The target was a cohesin domain-containing protein.

Target sequence: MVTSIPAFHVSDLSKVEGSGDVFIDSRKDAVSSGVFGVRLAVHFDPVVDDYPVGTLQIKVDLSDSAKGIFKATSIELINSYGKHNPTVYLTGRCLPEASTGTVQPKGCRFWLMIANNKSGTTAQGTPDIVGFAIHDRSGNRIAYCTGPLKSGDFIVAAK

Starting minibinder: RRWERILEQLREFAEEKNSKNAREILPILEEFLRIVREISSDEDEGDDVAEFALEFFKLIFSN

Predicted starting complex, target first:
């Protein structure tokens, strides 16, 4: 039985913090190779916050993606859940830092997910999984990748 | 449609794993995808993000 989950309701505190890099080797079903990195500290306490608070950036150096550092200009949603594999998803707006000529796209949208295998209450030895997608204002995907964390660590609030 | 197929694949994968972790994560991903549907700029963006969520889910359980 699936309980209803409201679109904008976050039942309790959601939080993630940390940094890390993912290295992607070429594989049969992948079109990208290279590295991407995520650094963030984001929380949402529905008792005191009207919207998520914090910082987030995604550094992209992948063969088939727009390269650069994409910094969040707003974090519109965060939700974290899970006792065994605490998992968080986030979305919001971002801008490429490397474009310096901020006359480029007014804002991209990032989608980010992190599953925290190292700090859960279950078996150790599997890396955190990180995935992101960045779309421009026209809806085109300009950067995208998912993979296991190679270096760094994330802490996702368990629920 | 791509969306429905991706959702079906997500649920089928969770059933195949049949573990406490998969049962915990599936509702999170389903809520995420509902939100994606609401705030994506168009149907293609939503489908792209859903596919990424499916890949993400599969990698969590990959060894």
């Amino acid at each position: 039985m699936v309980t209803s989950i409201p679109a904008f309701h976050v039942s309790d505190l959601s939080k993630v913090e940390g940094s890390g890099d993912v290295f992607i080797d070429s594989r049969k079903d992948a079109v990208s190779s290279g590295v991407f990195g995520v650094r963030l500290a984001v929380h949402f306490d529905p008792v005191v916050d009207d919207y998520p608070v914090g910082t987030l950036q995604i550094k992209v150096d992948l063969s088939d993606s727009a390269k650069g550092i994409f910094k969040a200009t707003s974090i519109e949603l965060i939700n974290s859940y899970g006792k065994h594999n605490p998992t968080v998803y986030l979305t919001g707006r971002c801008l490429p830092e490397a474009s310096t000529g901020t006359v480029q796209p007014k804002g991209c949208r990032f989608w980010l997910m992190i599953a925290n295998n190292k700090s859960g209450t279950t078996a150790q030895g599997t890396p955190d999984i990180v995935g992101f997608a960045i779309h421009d204002r026209s809806g085109n995907r300009i950067a995208y990748c998912t993979g296991p964390l190679k270096s760094g660590d994330f802490i996702v609030a368990a629920k | 449609r791509r969306w429905e197929r991706i959702l079906e694949q997500l649920r089928e994968f969770a059933e195949e794993k049949n573990s406490k972790n998969a049962r915990e994560i599936l509702p999170i991903l389903e809520e995420f995808l509902r939100i994606v549907r609401e705030i994506s700029s168009d149907e293609d963006e939503g489908d792209d993000v859903a596919e990424f969520a499916l890949e993400f889910f599969k990698l969590i359980f990959s060894n």

All structures and changes in binding described here were computed predictions, not measurements.

The first candidate carried S40F in the loop between the binder's helices 2 and 3, where serine only grazed target W111. It came out behind the starting design in the prediction. No reliable bound structure emerged, so the new contacts were unknown. Serine is small, polar and comfortable in turns, and an aromatic ring may have been hard to accommodate there.

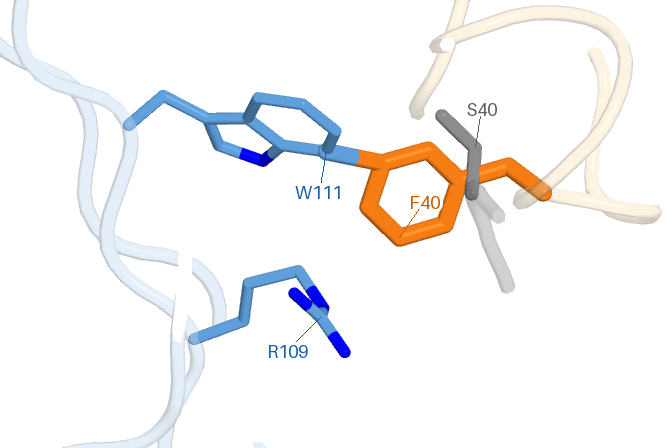
S40F is shown with target R109 and W111, with the old side chain in gray, the new one in orange and target residues in blue. Each close-up shows one of several predicted models, with close polar atoms joined by dashes; the description keeps to bonds found in a majority of the models.

S40L replaced the same serine at the edge of target W111 with leucine. The prediction put it far behind the starting design, again without a dependable placement on the target. With both an aromatic and an aliphatic group faring poorly, the loop seemed to prefer something small or polar.

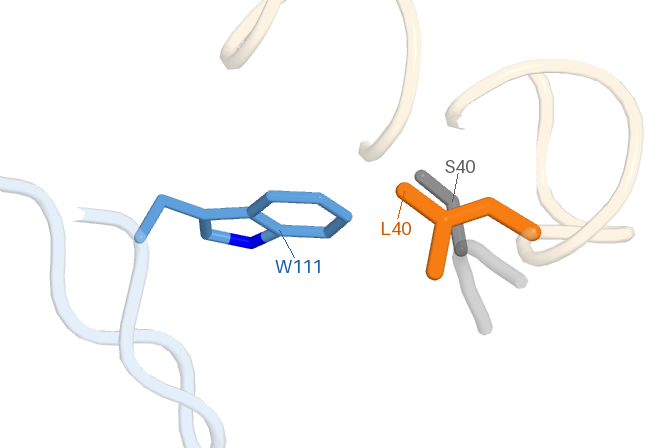
S40L is shown beside target W111.

The next candidate combined E45Y and F56W in helix 3. Binder E45 had hydrogen-bonded to target W111 and rested against both it and H135, while binder F56 sat among target T87, M113, I114, A115, I129, V130 and T146. The pair came out behind the starting design, and its predicted binding mode was uncertain. Tyrosine might have sacrificed the hydrogen bond, or tryptophan might have overfilled a largely nonpolar site, but the effects could not be separated.

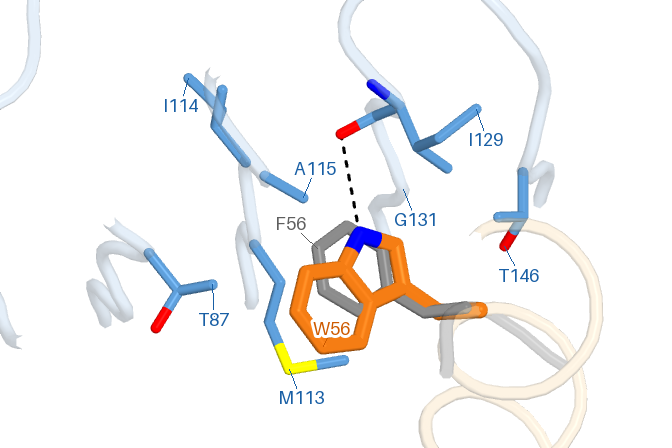
F56W is shown among target residues including T87, M113, A115 and I129.

V49A shortened a helix 3 valine that lay against target W111. This candidate fell far behind the starting design in the prediction and gave no trustworthy complex. Alanine generally suits helices, so the likelier cost was the loss of nonpolar contact with the tryptophan ring.

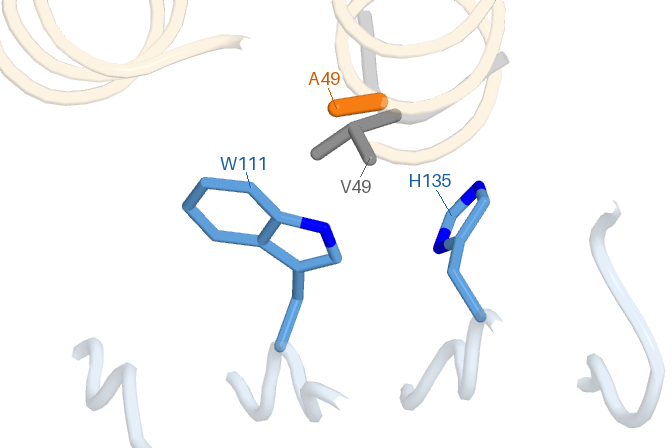
V49A is shown with target W111 and H135.

E45N changed only the glutamate that had hydrogen-bonded to target W111 and touched H135. In the prediction it landed far behind the starting design. Its contacts could not be assigned, but asparagine is shorter, uncharged and less favorable in a helix, and it may have failed to reach the tryptophan's ring NH.

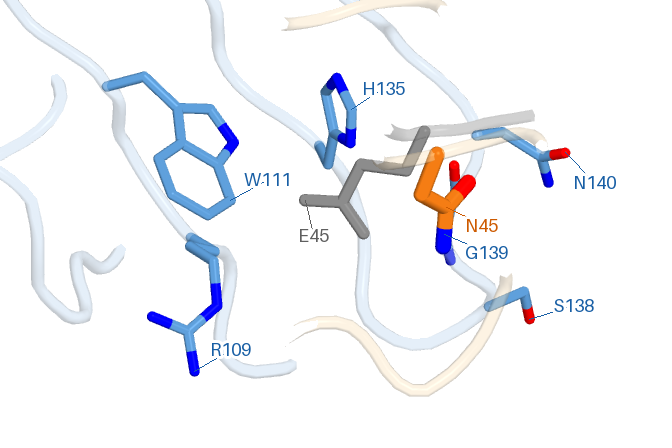
E45N is shown with target residues including R109, W111, H135 and G139.

F52Y added a hydroxyl to a helix 3 ring nestled against target W111, M113, G131, F132 and Y144. The candidate came out behind the starting design, with no settled position in the predicted complex. Burying a hydroxyl is costly unless it finds a hydrogen-bond partner, and this site may also have lacked room for a longer side chain.

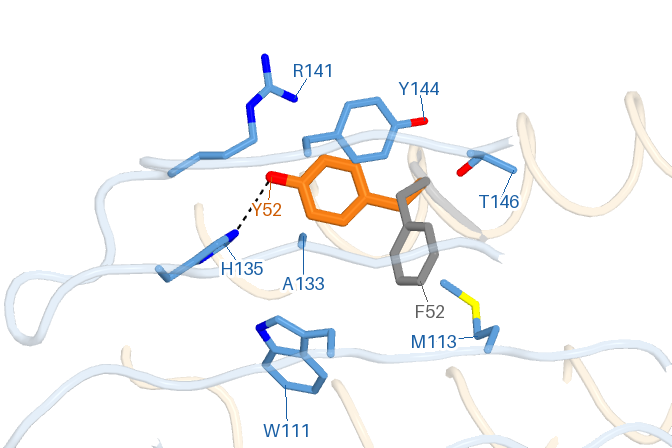
F52Y is shown with target residues including W111, M113, A133 and Y144.

F32W and I60W were tried together. Binder F32, in helix 2, had touched target Y89, W111 and M113, and binder I60, in helix 3, had met target A115 and I129. The prediction left this pair far behind the starting design and offered no clear structure to inspect. Crowding at already occupied sites was plausible, although either tryptophan could have been responsible.

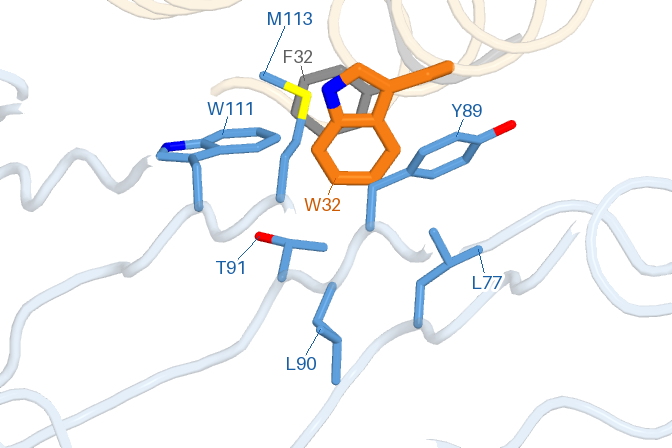
F32W is shown with target residues including L77, Y89, W111 and M113.

E45H put an imidazole ring in place of the glutamate beside target W111 and H135. It finished far behind the starting design in the prediction, and how it would dock remained unresolved. Tyrosine, asparagine and histidine can all form hydrogen bonds, so the results suggested a more specific need for glutamate's shape or negative charge.

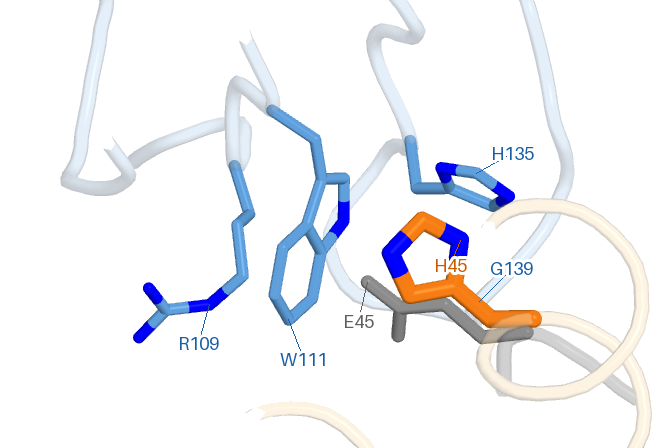
The E45H variant is laid onto the earlier design's pose, with target R109, W111, H135 and G139.

E31P replaced a helix 2 glutamate that had hydrogen-bonded to target N79. This one came out behind the starting design, and the predicted arrangement was too uncertain to read. Proline cannot make that side-chain bond and lacks the backbone NH that sustains a helix, so either loss could have mattered.

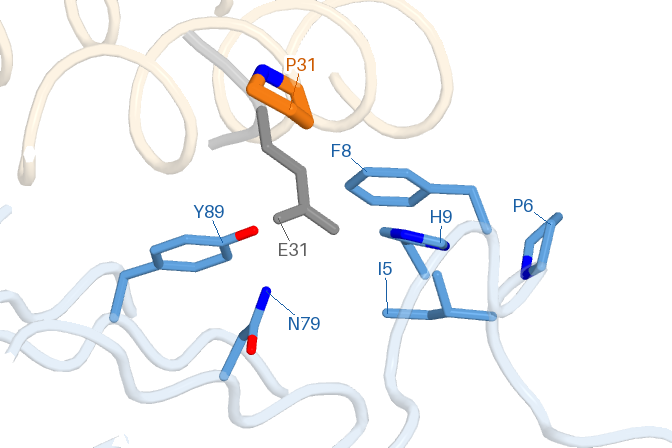
E31P is shown with target residues including N79 and Y89.

N21A removed an amide early in helix 2 that had leaned on target N85 and hydrogen-bonded to it. The prediction placed the candidate behind the starting design, which remained the best design so far. No convincing complex was obtained, but a methyl group cannot replace an amide's hydrogen bond, suggesting that this polar contact was useful.

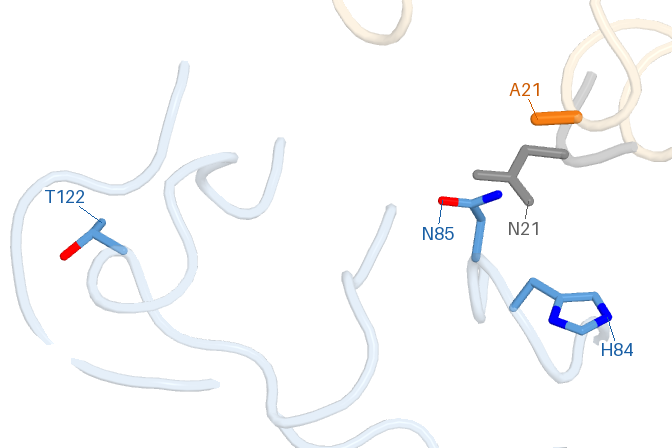
N21A is shown with target H84, N85 and T122.

E51L and F52W changed neighbors in helix 3. Binder E51 had no consistent contact with the target, whereas F52 occupied the patch around target W111, M113 and Y144. Together they came out behind the starting design in the prediction, with their contacts undetermined. In light of F52Y, excess bulk at position 52 was a reasonable suspect, though this candidate could not establish it.

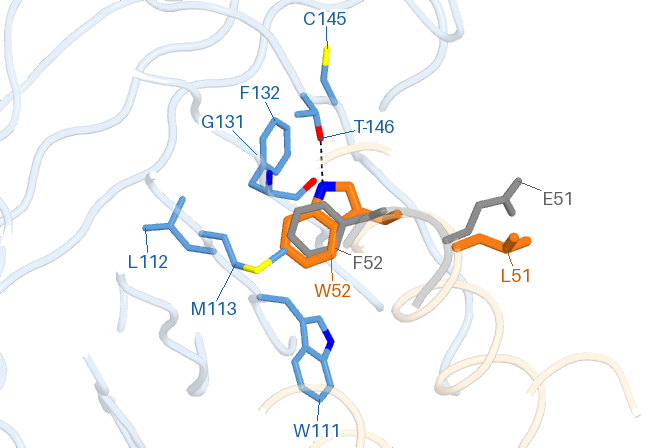
F52W and E51L are shown with target residues including W111, M113, F132 and T146.

Another candidate paired I39R with F52L. Binder I39, at the end of helix 2, had rested on target W111, and binder F52 had contacted target W111, M113, G131, F132 and Y144. The pair came out ahead in the prediction, and both substitutions were carried forward in the best design so far.

Binder R39 formed a salt bridge with target E76 and lay along L77, although it also approached the like charge of target R109. Binder L52 fitted against target M113, G131, F132, A133 and T146. Elsewhere, binder S41 gained a hydrogen bond to the backbone of target G139, and binder F56 lost contact with target T146. Arginine's long stem and charged tip plausibly suited a spot with adjacent nonpolar and acidic residues, while leucine may have settled more easily against the target's strands than a rigid ring. Neither substitution was tested alone, so the credit belonged to the pair.

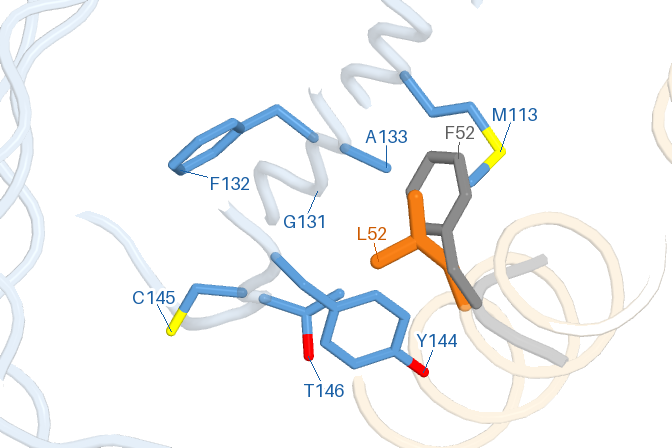
F52L is shown with target residues including M113, G131, F132, A133 and T146.

D42S and E45Q then removed two negative charges from the binder. D42, in the loop, had brushed target S138 and G139, and E45 still engaged target W111 and H135. The prediction put this candidate far behind the best design so far.

The binder shifted on the target, leaving S42 without a regular partner and Q45 only skimming target N85. The hydrogen bonds from binder E31 to target Y89 and from binder S41 to target G139 disappeared, and binder R39 moved away from target R109. Glutamine is close to glutamate in size, so the result fitted a need for charge at position 45, but D42S could also have contributed.

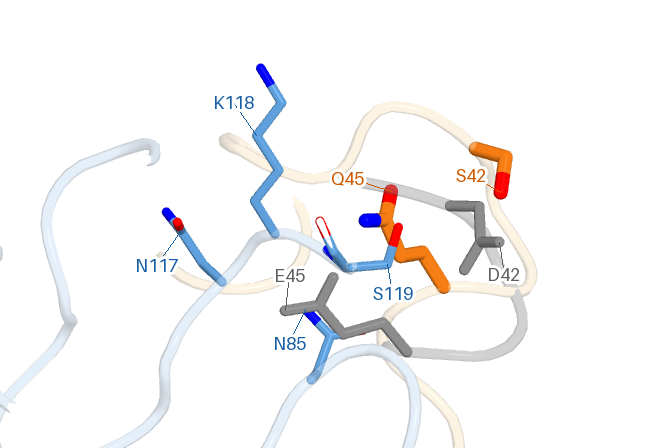
E45Q and D42S are shown with the old binder laid onto the new pose, alongside target N85, N117, K118 and S119.

E51L was next made alone, on the design carrying R39 and L52. The glutamate it replaced had no lasting contact with the target. This candidate came out far ahead in the prediction and became the best design so far, so L51 was kept.

The leucine made only glancing contact with target Y144, too little to explain so large a gain. It may have stabilized helix 3 or eased repulsion among the binder's nearby acidic residues. The result also pointed toward F52W as the liability in the earlier pairing, although the surrounding sequence had since changed.

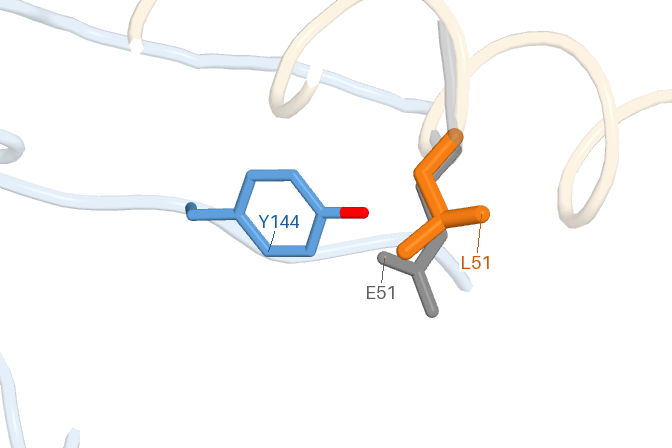
E51L is shown beside target Y144.

L59Y enlarged a leucine near the end of helix 3 that had sat against target I129 and T146. It dropped far behind the best design so far in the prediction. Tyrosine kept those partners and also reached target G147 and P148, so lost contacts did not explain the outcome. The larger ring or its hydroxyl may have carried a cost that outweighed the extra surface covered.

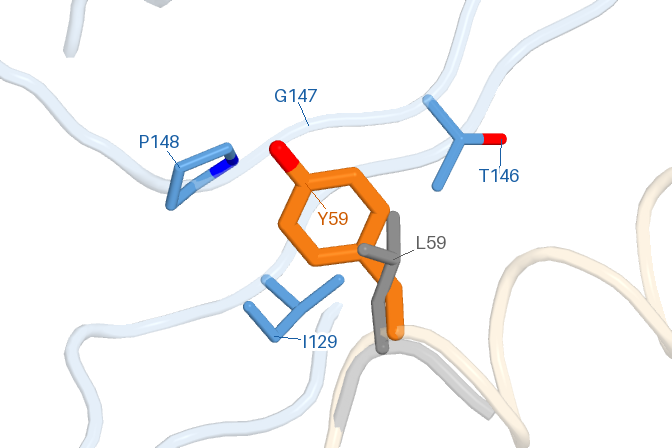
L59Y is shown with target I129, T146, G147 and P148.

I60V trimmed a carbon from the adjacent isoleucine, which had touched target A115 and I129. The prediction placed it behind the best design so far. Valine still reached both residues, but binder I28 lost its contact with target T87. The smaller side chain probably filled the site less snugly and may have altered how the helices sat.

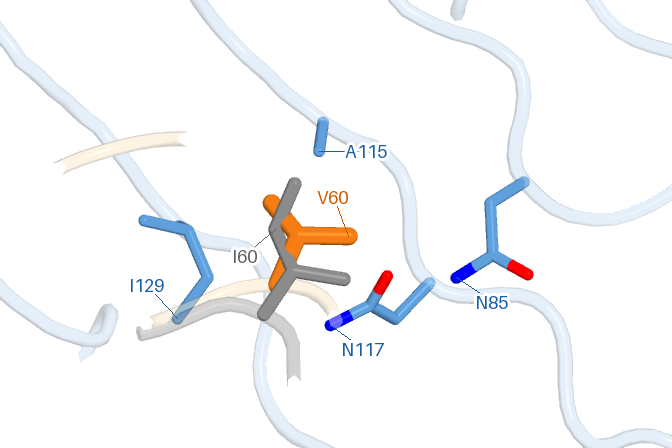
I60V is shown with target N85, A115, N117 and I129.

L29R introduced a charge in helix 2, at a leucine that by then had only a light touch on target M113. The candidate came out far behind the best design so far in the prediction. Arginine found no stable target partner, and the surrounding contacts rearranged. Binder P27, I35 and F57 picked up target Y81, W111 and T87, respectively, while binder I28 lost target S80 and binder F32 and V36 both lost target W111. The leucine likely supported the binder's own hydrophobic packing, which held the interface residues in place.

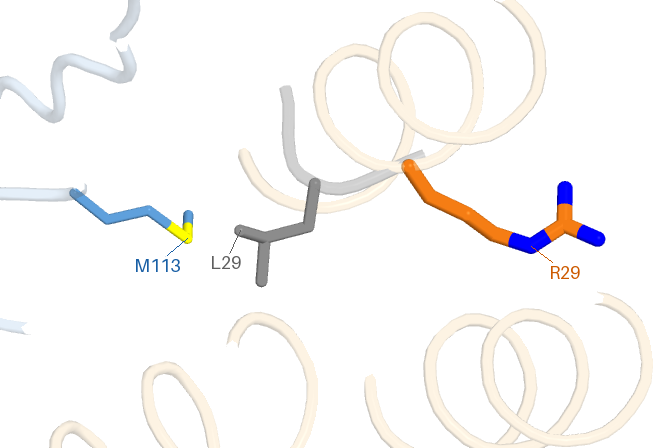
L29R is shown beside target M113.

The best design overall carried I39R, E51L and F52L. It came out far ahead of the starting design in the prediction, with a confidently modelled interface.

Final sequence: RRWERILEQLREFAEEKNSKNAREILPILEEFLRIVRERSSDEDEGDDVALLALEFFKLIFSN

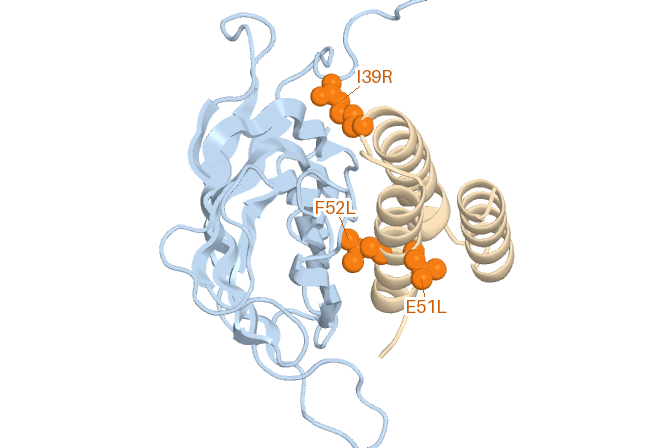
The whole final complex is shown with the target in pale blue, the binder in pale orange and the side chains changed by I39R, E51L and F52L as orange spheres.

For this target, the predictions favored a closely fitted nonpolar face, formed by binder helices 2 and 3, lying across the target's strands. Binder I28, F32 and I35 gathered around target Y89, while binder F32, V36 and V49 covered target W111. Binder L52, F56, L59 and I60 spanned the patch containing target M113, A115, I129 and T146. Size appeared to matter in both directions: valine was preferred to alanine at 49, isoleucine to valine at 60, and leucine to tyrosine at 59. Leucine was also favored at 29 and 51, despite little direct contact.

Around that face, the predictions favored specific polar partners: binder N21 for target N85, and especially binder E45 for target W111 and H135. The best model also had binder E24 hydrogen-bonded to the backbone of the target's K83 to N85 loop, binder S41 to target G139 and binder E55 to target Y144, with salt bridges from binder D48 to target R141 and binder R39 to target E76. The benefit of R39 and L52 was seen only in combination.

The predictions argued against bulky hydrophobic residues at binder position 40, proline at 31, arginine at 29 and every tested replacement of E45. No candidate that introduced a larger aromatic side chain came out ahead, so the favored pattern was a snug hydrophobic center with its surrounding hydrogen bonds and salt bridges intact.